# Mutating a minibinder against ribose-phosphate diphosphokinase

The target was a bacterial ribose-phosphate diphosphokinase.

Target sequence: MTRSSNRKGLLLGFPEYSGPARNLATAAGLDFSEIDVHYFPDGESRIRLPEHIPQRVLICRSLHQPNGKLVELALAASTARELGAKKVTLVAPYLCYMRQDKAFHPGEAISQRIVGNLLATWFDEVITVDPHLHRVHRLEDAVPAACALALAATDAMSAYLDGRLQNPILIGPDEESEQWVAAIARQNHLEFHVAHKDRFGDSDVRVSLPVADYQERHVVLVDDVASTGHTLEAACRELKPYQPASITVMVTHPLFVGDALERIKLAGADEVWSCDSITHPTNRIRLAESLAAALIDLKIV

Starting minibinder: DRAFEALMRDEFARDTFRQILEVFARQYDYFDPDDPSDAGRAALRQYLRDFGFSGDAALEAALAELREQRRRR

Predicted starting complex, target first:
């Protein structure tokens, strides 16, 4: 490089996600500003960006409850380009619609592809964490931006877990969780197991634990998404007869719809630790360092 | 309700609650916590739910917090 200009760029955070976004800017060595968002009584959004926009802009937002946020992202990205941005990156620690990857009934939208195409229109790069991909294996196949990267939260989760519990045993509550639980357990040199899940209805889930010595152990249930919470609730119930010393739930994305968090706690979870991919009272695990490292590795910053 | 009270014994939950309400007050500057409209109450209730706070106890605590934040100005 001939001369280092302000190559870092500007990270714009939305107000409801300002804390994690500022942490990301700090970790990545970026300037930070908060987007001014105002809602009129009729429900329209007013978006106002800072007056001075560099050529590299990153926009950081968690995309749970996504529909209004998607419109506001379109407004923010387009306005950033009008004000001089040449490259616009989306950092969405939680990315919406990635589980809607198939029409299960005739006429249903394949929303993953549709929303992915919209994001690729607005943003040059899209970065997310644990997007829960099933039928599409690479993020760029769902979000055809010039660069699309999905991180795993497992490094951040491993670092948080290290030293917090004495010799914990990790459990993936179903077969889909094996990759996450194994990664965390191996990094921390811990015993882990994967439970078997049978689903008999939307709210009727049974979990079969493998045979192991759970008594007086600190048990950590690991998953990527906690939404309705039925699988985690069933796992907690199956653990209770073993009289573990504690049950901790550790998840990347704390969606916790309805009474899911309450049911998981009543089922025996002593602690619930979530990543800050979605602002939630269970947040304990910061993603900023992992996200910053990815931005540096991709040479976005 | 009992679920909200249990959640609010946790300092992280209390901090999250205060932070999201500071944002709400800035974004919905027409909202009057001393005399909220029916639409305003519905918006606040949905906003709270989106961040993991539900029920009538959460709504009343949010109104009290918004009143307190206004007084600190």
């Amino acid at each position: 490089m001939t001369r280092s200009s302000n190559r870092k760029g500007l990270l714009l955070g939305f107000p409801e996600y300002s804390g994690p976004a500022r942490n990301l800017a700090t970790a990545a060595g970026l300037d930070f500003s908060e987007i001014d968002v105002h809602y009129f009584p009729d429900g329209e959004s007013r978006i106002r960006l800072p007056e001075h926009i560099p050529q590299r802009v990153l926009i950081c937002r968690s995309l749970h409850q996504p529909n209004g946020k998607l419109v506001e992202l379109a407004l923010a990205a387009s306005t950033a380009r009008e004000l001089g941005a040449k490259k616009v990156t989306l950092v969405a620690p939680y990315l919406c619609y990635m589980r809607q990857d198939k029409a299960f009934h005739p006429g249903e939208a394949i929303s993953q592809r549709i929303v992915g195409n919209l994001l690729a229109t607005w943003f040059d790069e899209v970065i997310t964490v644990d997007p829960h991909l099933h039928r599409v294996h690479r993020l760029e196949d769902a979000v055809p931006a010039a660069c699309a990267l999905a991180l795993a939260a497992t490094d951040a989760m491993s670092a948080y877990l290290d030293g917090r519990l004495q010799n914990p045993i990790l459990i993936g509550p179903d077969e889909e969780s094996e990759q996450w639980v194994a990664a965390i357990a191996r990094q921390n040199h811990l015993e882990f197991h994967v439970a078997h899940k049978d689903r008999f209805g939307d709210s009727d889930v049974r979990v079969s634990l493998p045979v192991a010595d759970y008594q007086e152990r600190h048990v950590v249930l690991v998953d990527d998404v906690a939404s309705t919470g039925h699988t985690l609730e069933a796992a907690c119930r199956e653990l209770k007869p073993y009289q573990p010393a504690s049950i901790t739930v550790m998840v990347t994305h704390p969606l916790f719809v309805g009474d899911a968090l309450e049911r998981i706690k009543l089922a025996g979870a002593d602690e619930v630790w979530s990543c800050d991919s979605i602002t939630h009272p269970t947040n304990r695990i910061r993603l900023a360092e992992s996200l910053a490292a990815a931005l540096i590795d991709l040479k976005i910053v | 309700d009992r679920a909200f009270e249990a959640l609010m014994r946790d300092e992280f939950a209390r901090d999250t609650f205060r932070q999201i309400l500071e944002v709400f007050a800035r974004q919905y500057d027409y909202f009057d916590p001393d005399d909220p409209s029916d639409a305003g109450r519905a918006a606040l209730r949905q906003y709270l739910r989106d961040f993991g706070f539900s029920g009538d106890a959460a709504l009343e605590a949010a109104l009290a917090e918004l009143r307190e934040q206004r007084r600190r100005r």

All structures and binding outcomes here are computational predictions, and none comes from an assay.

## 1. D50N

In the binder's third helix, D50 made a backbone hydrogen bond to target H64 and lay against target Q65. Swapping it for asparagine left predicted affinity essentially unchanged, and the starting design remained the reference. N50 made the same contacts, which suggested that they did not need a negative charge.

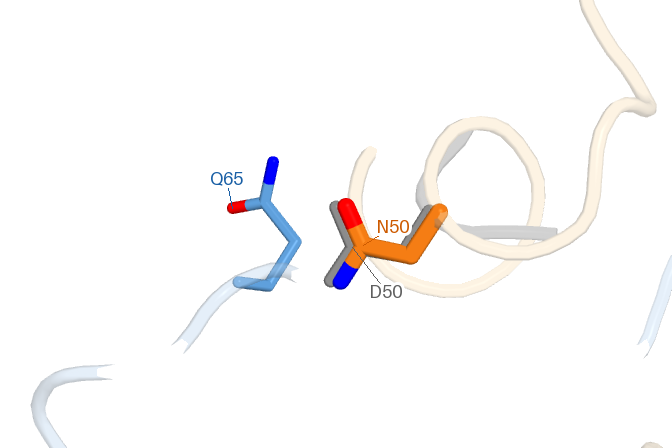
D50N beside target Q65, with the old side chain in gray, the new one in orange and target residues in blue. Only one of the repeated predictions is pictured each time, with dashes for its possible hydrogen bonds; the discussion ignores those that don't recur across predictions.

## 2. Q27M

Binder Q27, in the second helix, rested against target Y39 and shared a main-chain hydrogen bond with it. With methionine there, predicted affinity rose, and the mutant became the reference. M27 kept both interactions and also reached target P15 and V37, while binder D29 gained a hydrogen bond to target H38. A flexible, nonpolar side chain plausibly settled more fully into this hydrophobic patch.

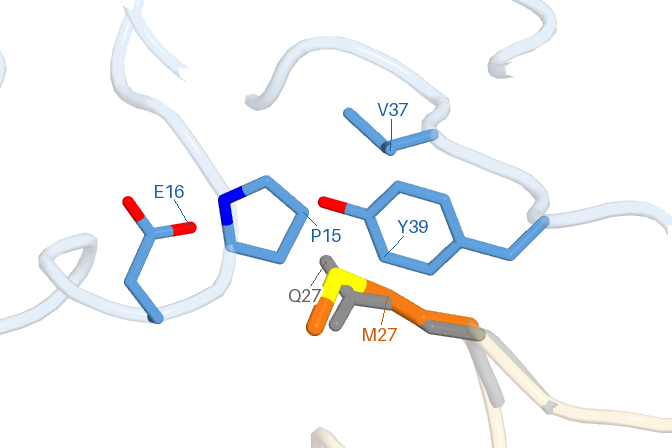
Q27M with target P15, E16, V37 and Y39.

## 3. S54H

S54, in a binder loop, had no persistent contact with the target. Histidine made no appreciable difference to predicted affinity and was not kept. It did reach target G258, lying against it and hydrogen bonding to its backbone, but a bond at the rim may barely repay the cost of displacing water.

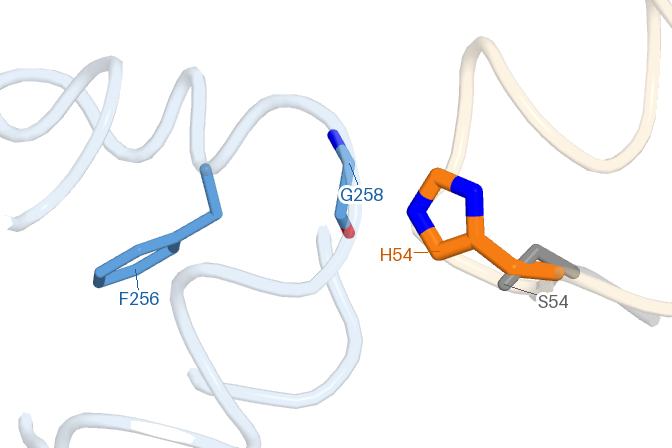
S54H near target F256 and G258.

## 4. V23A

V23, a turn before M27 on the binder's second helix, touched target P15 and E16. Predicted affinity rose when it was trimmed to alanine, and this mutation was carried forward. A23 touched only P15 in this model, but elsewhere binder A13 met target P281 and binder F51 met target H64. The smaller side chain may have let the binder seat more closely, and alanine also suits a helix better than β-branched valine does.

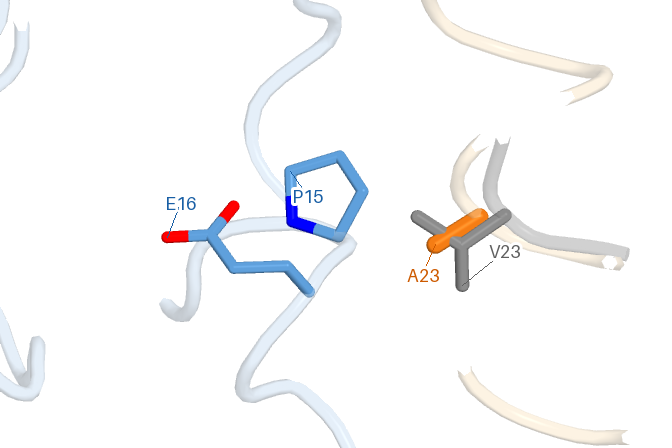
V23A opposite target P15 and E16.

## 5. M27Q

This mutant restored glutamine at binder position 27, where methionine contacted target P15, V37 and Y39. Predicted affinity held roughly level, so the reference kept M27. Glutamine now reached the same patch, preserved the main-chain bond to Y39 and added a hydrogen bond to target E16. Methionine's earlier advantage thus seemed to depend on context: with alanine at position 23, either long side chain could apparently fill the site.

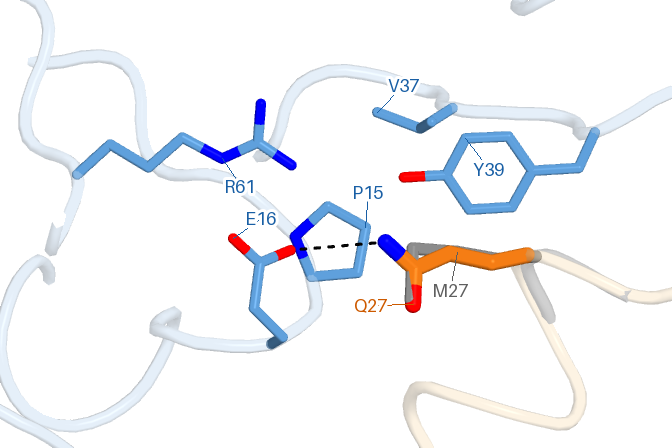
M27Q among target P15, E16, V37, Y39 and R61.

## 6. A13E

Binder A13, early in the second helix, sat against target P281. Putting glutamate there made predicted affinity fall, and alanine stayed. E13 still touched P281 and even formed a salt bridge with target R284, so the contacts alone did not explain the loss. Possibly a charge beside the proline was costly to desolvate, or it competed with binder D10, which already paired with that arginine.

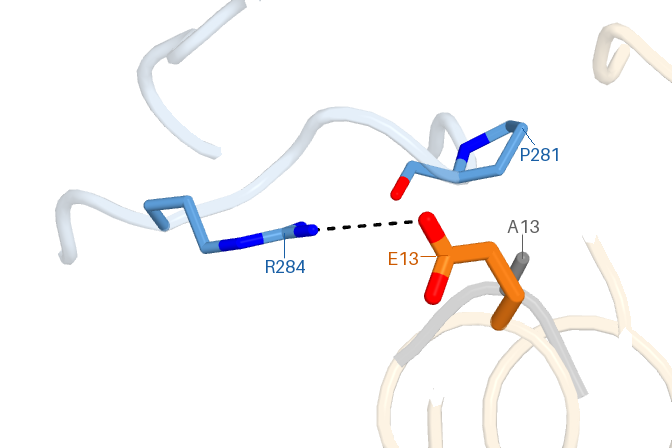
A13E with target P281 and R284.

## 7. Y30W

Y30, in the loop after the binder's second helix, leaned on target P41. The tryptophan mutant was about level with the reference in predicted affinity and was set aside. W30 kept the proline contact and added a hydrogen bond to the backbone of target Y39. Either large ring seemed able to cover the proline, with no evident benefit from the extra bond.

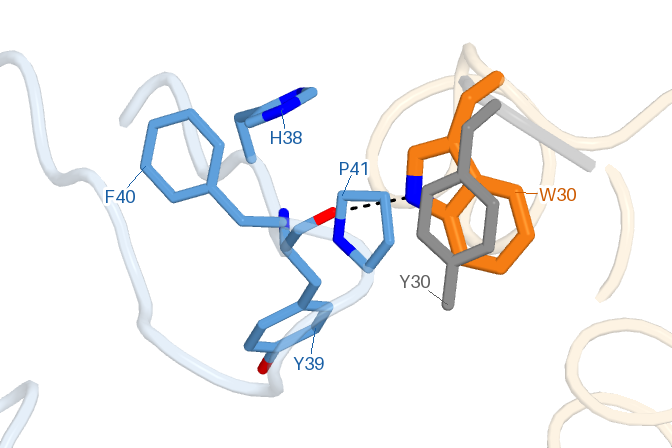
Y30W alongside target H38, Y39, F40 and P41.

## 8. Y30D

The same binder tyrosine, with its ring against target P41, was next changed to aspartate. Predicted affinity fell, and the reference kept Y30. D30 had no lasting contact with the target. A short, charged side chain was probably a poor substitute for a ring next to this largely nonpolar surface.

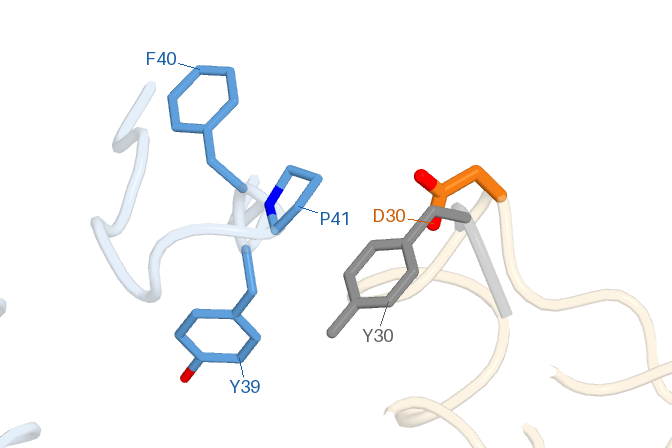
Y30D with target Y39, F40 and P41.

## 9. Y30H

Histidine then took the place of binder Y30, the partner of target P41. There was little change in predicted affinity, and tyrosine again stayed. H30 only grazed target Y39 and P41, so close packing was apparently not essential. Taken together, the substitutions suggested that this position accepted rings of different sizes, and that aspartate suffered from its charge, its lack of a ring, or both.

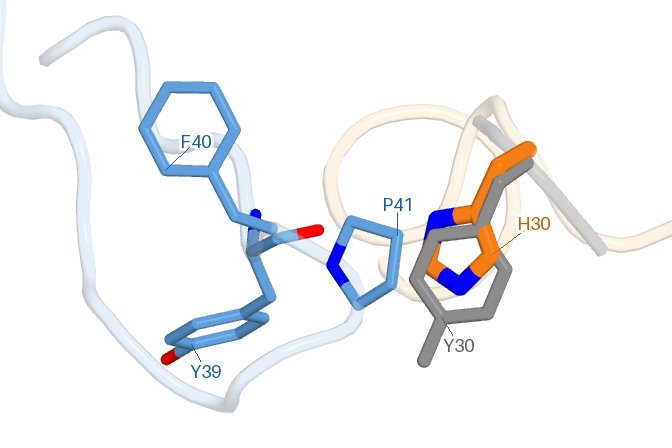
Y30H near target Y39, F40 and P41.

## 10. D10N, R26T and F53M

This mutant changed widely separated parts of the binder. D10, in the loop between the first two helices, formed a salt bridge with target R284; R26, in the second helix, formed another with target E34; and F53, in a loop, rested on target P281. Predicted affinity fell sharply, and none of the mutations was kept.

The binder adopted a different pose, in which N10 and M53 had no stable target contacts and T26 lay against target N283 and R284. Losing both charge pairs along with an aromatic contact probably removed anchors that set its orientation, although the loss could not be assigned to any one mutation.

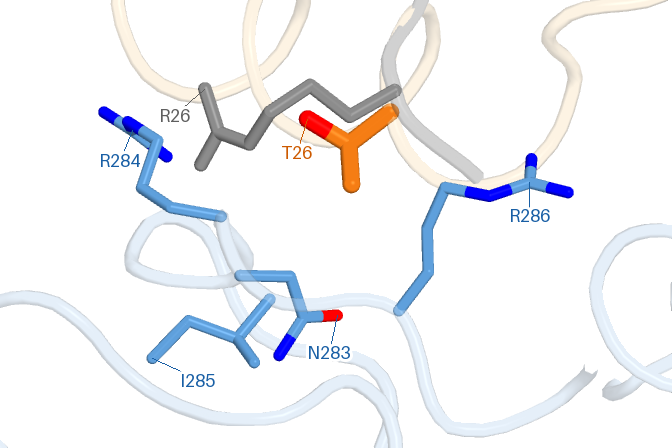
R26T with target N283, R284, I285 and R286, with the old binder superposed on the new pose.

## 11. F12N, D29A and D50N

In the reference, binder F12 lay against target R284 from the start of the second helix, loop residue D29 hydrogen bonded to target H38, and D50 contacted target H64 and Q65. Replacing them together raised predicted affinity, and the triple mutant became the reference.

N12 still touched R284, N50 kept the aspartate's contacts, and A29 merely brushed H38. Binder Y30, meanwhile, extended its contacts to target Y39 and F40. Giving up the bond to H38 may have freed the loop to bring that tyrosine closer. D50N had been neutral alone in the starting design, which hinted at a role for the other mutations, but neither was tested separately.

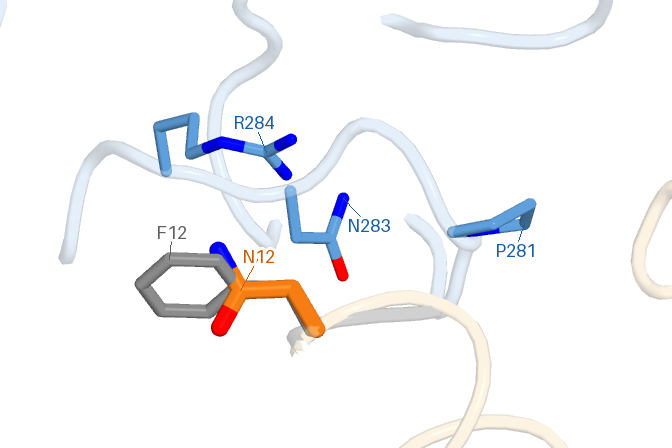
F12N beside target P281, N283 and R284.

## 12. T16V

Binder T16, in the second helix, touched target H280 and P281. Valine, similar in shape but without the hydroxyl, left predicted affinity about where it was and was not adopted. V16 retained only the H280 contact. The hydroxyl seemed dispensable, and a more hydrophobic side chain offered no clear advantage.

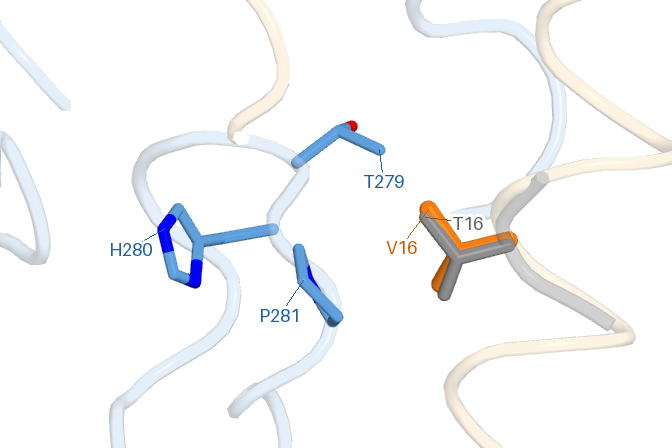
T16V with target T279, H280 and P281.

## 13. A6D

A6, in the binder's first helix, made no regular contact with the target. Predicted affinity scarcely moved with aspartate, and the reference stood. D6 did not engage the target either, which probably explained why the charge was tolerated. Binder T16 lost its contact with target H280, without evident cost.

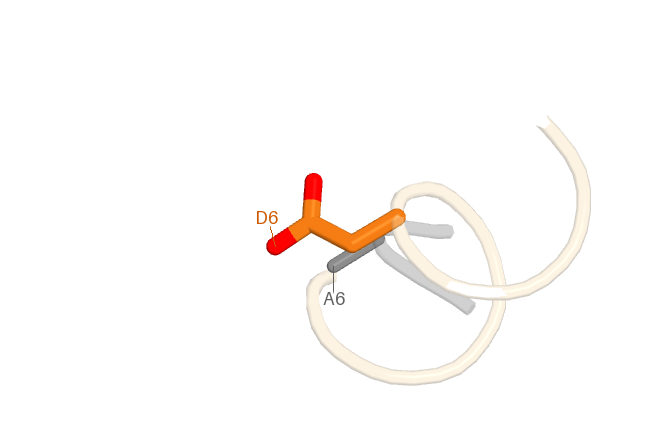
A6D, with no target residue close enough to be drawn.

## 14. E22A

Binder E22 lay in the second helix, with no consistent partner on the target. Changing it to alanine had no clear effect on predicted affinity, so glutamate was retained. A22 also stayed clear of the target, and the contact between binder T16 and target H280 again disappeared. Neither that contact nor the charge at position 22 appeared to matter much.

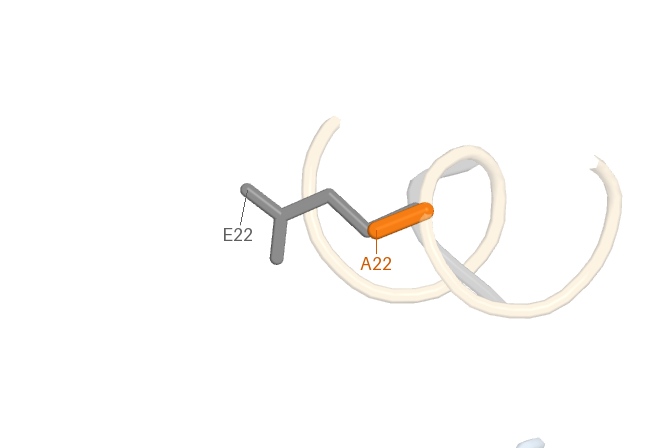
E22A, with no target residue near enough to be shown.

## The best design and what the target wants

The best design was the reference established by mutant 11, carrying F12N, V23A, Q27M, D29A and D50N. Its predicted affinity was far higher than that of the starting design, and its interface was modelled with confidence.

Final minibinder: DRAFEALMRDENARDTFRQILEAFARMYAYFDPDDPSDAGRAALRQYLRNFGFSGDAALEAALAELREQRRRR

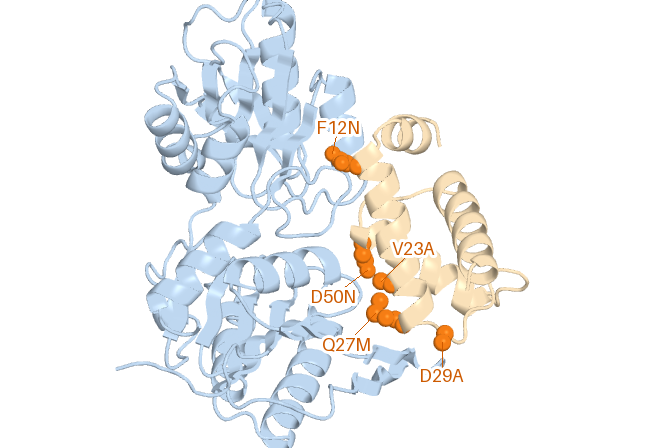
The final complex, with the target in pale blue, the binder in pale orange and side chains that differ from the start as orange spheres.

The predictions favored a close fit between the binder's second helix and the target surface formed by P15, V37 and Y39. That meant a small residue at binder position 23 and a long one at 27, with its main chain bonded to Y39. Methionine served there, as did glutamine once A23 was present. In the following loop, binder Y28 lay against target Y39, and position 30 did best with a ring facing target P41, whether tyrosine, tryptophan or histidine.

Around target P281, the favored design placed binder L7, A13, T16 and F53, with alanine preferred to glutamate at 13. On either side were salt bridges, from binder D10 to target R284 and from binder R26 to target E34. These and F53 looked worth preserving as a group, since replacing them together changed the pose. Binder F51 covered target E16, H64 and T279, and binder A3 touched target E262, but like L7 and Y28 they were never varied. Binder position 50 accepted aspartate or asparagine against target H64 and Q65, while the substitutions tried at 6, 16, 22 and 54 made little difference.

The predictions argued against acidic side chains at binder positions 13 and 30, which both faced target prolines. They also gave little reason to add polar contacts for their own sake, since new side-chain bonds from binder positions 13, 27, 30 and 54 brought no gain in predicted affinity. Each gain came instead with broader packing against the target.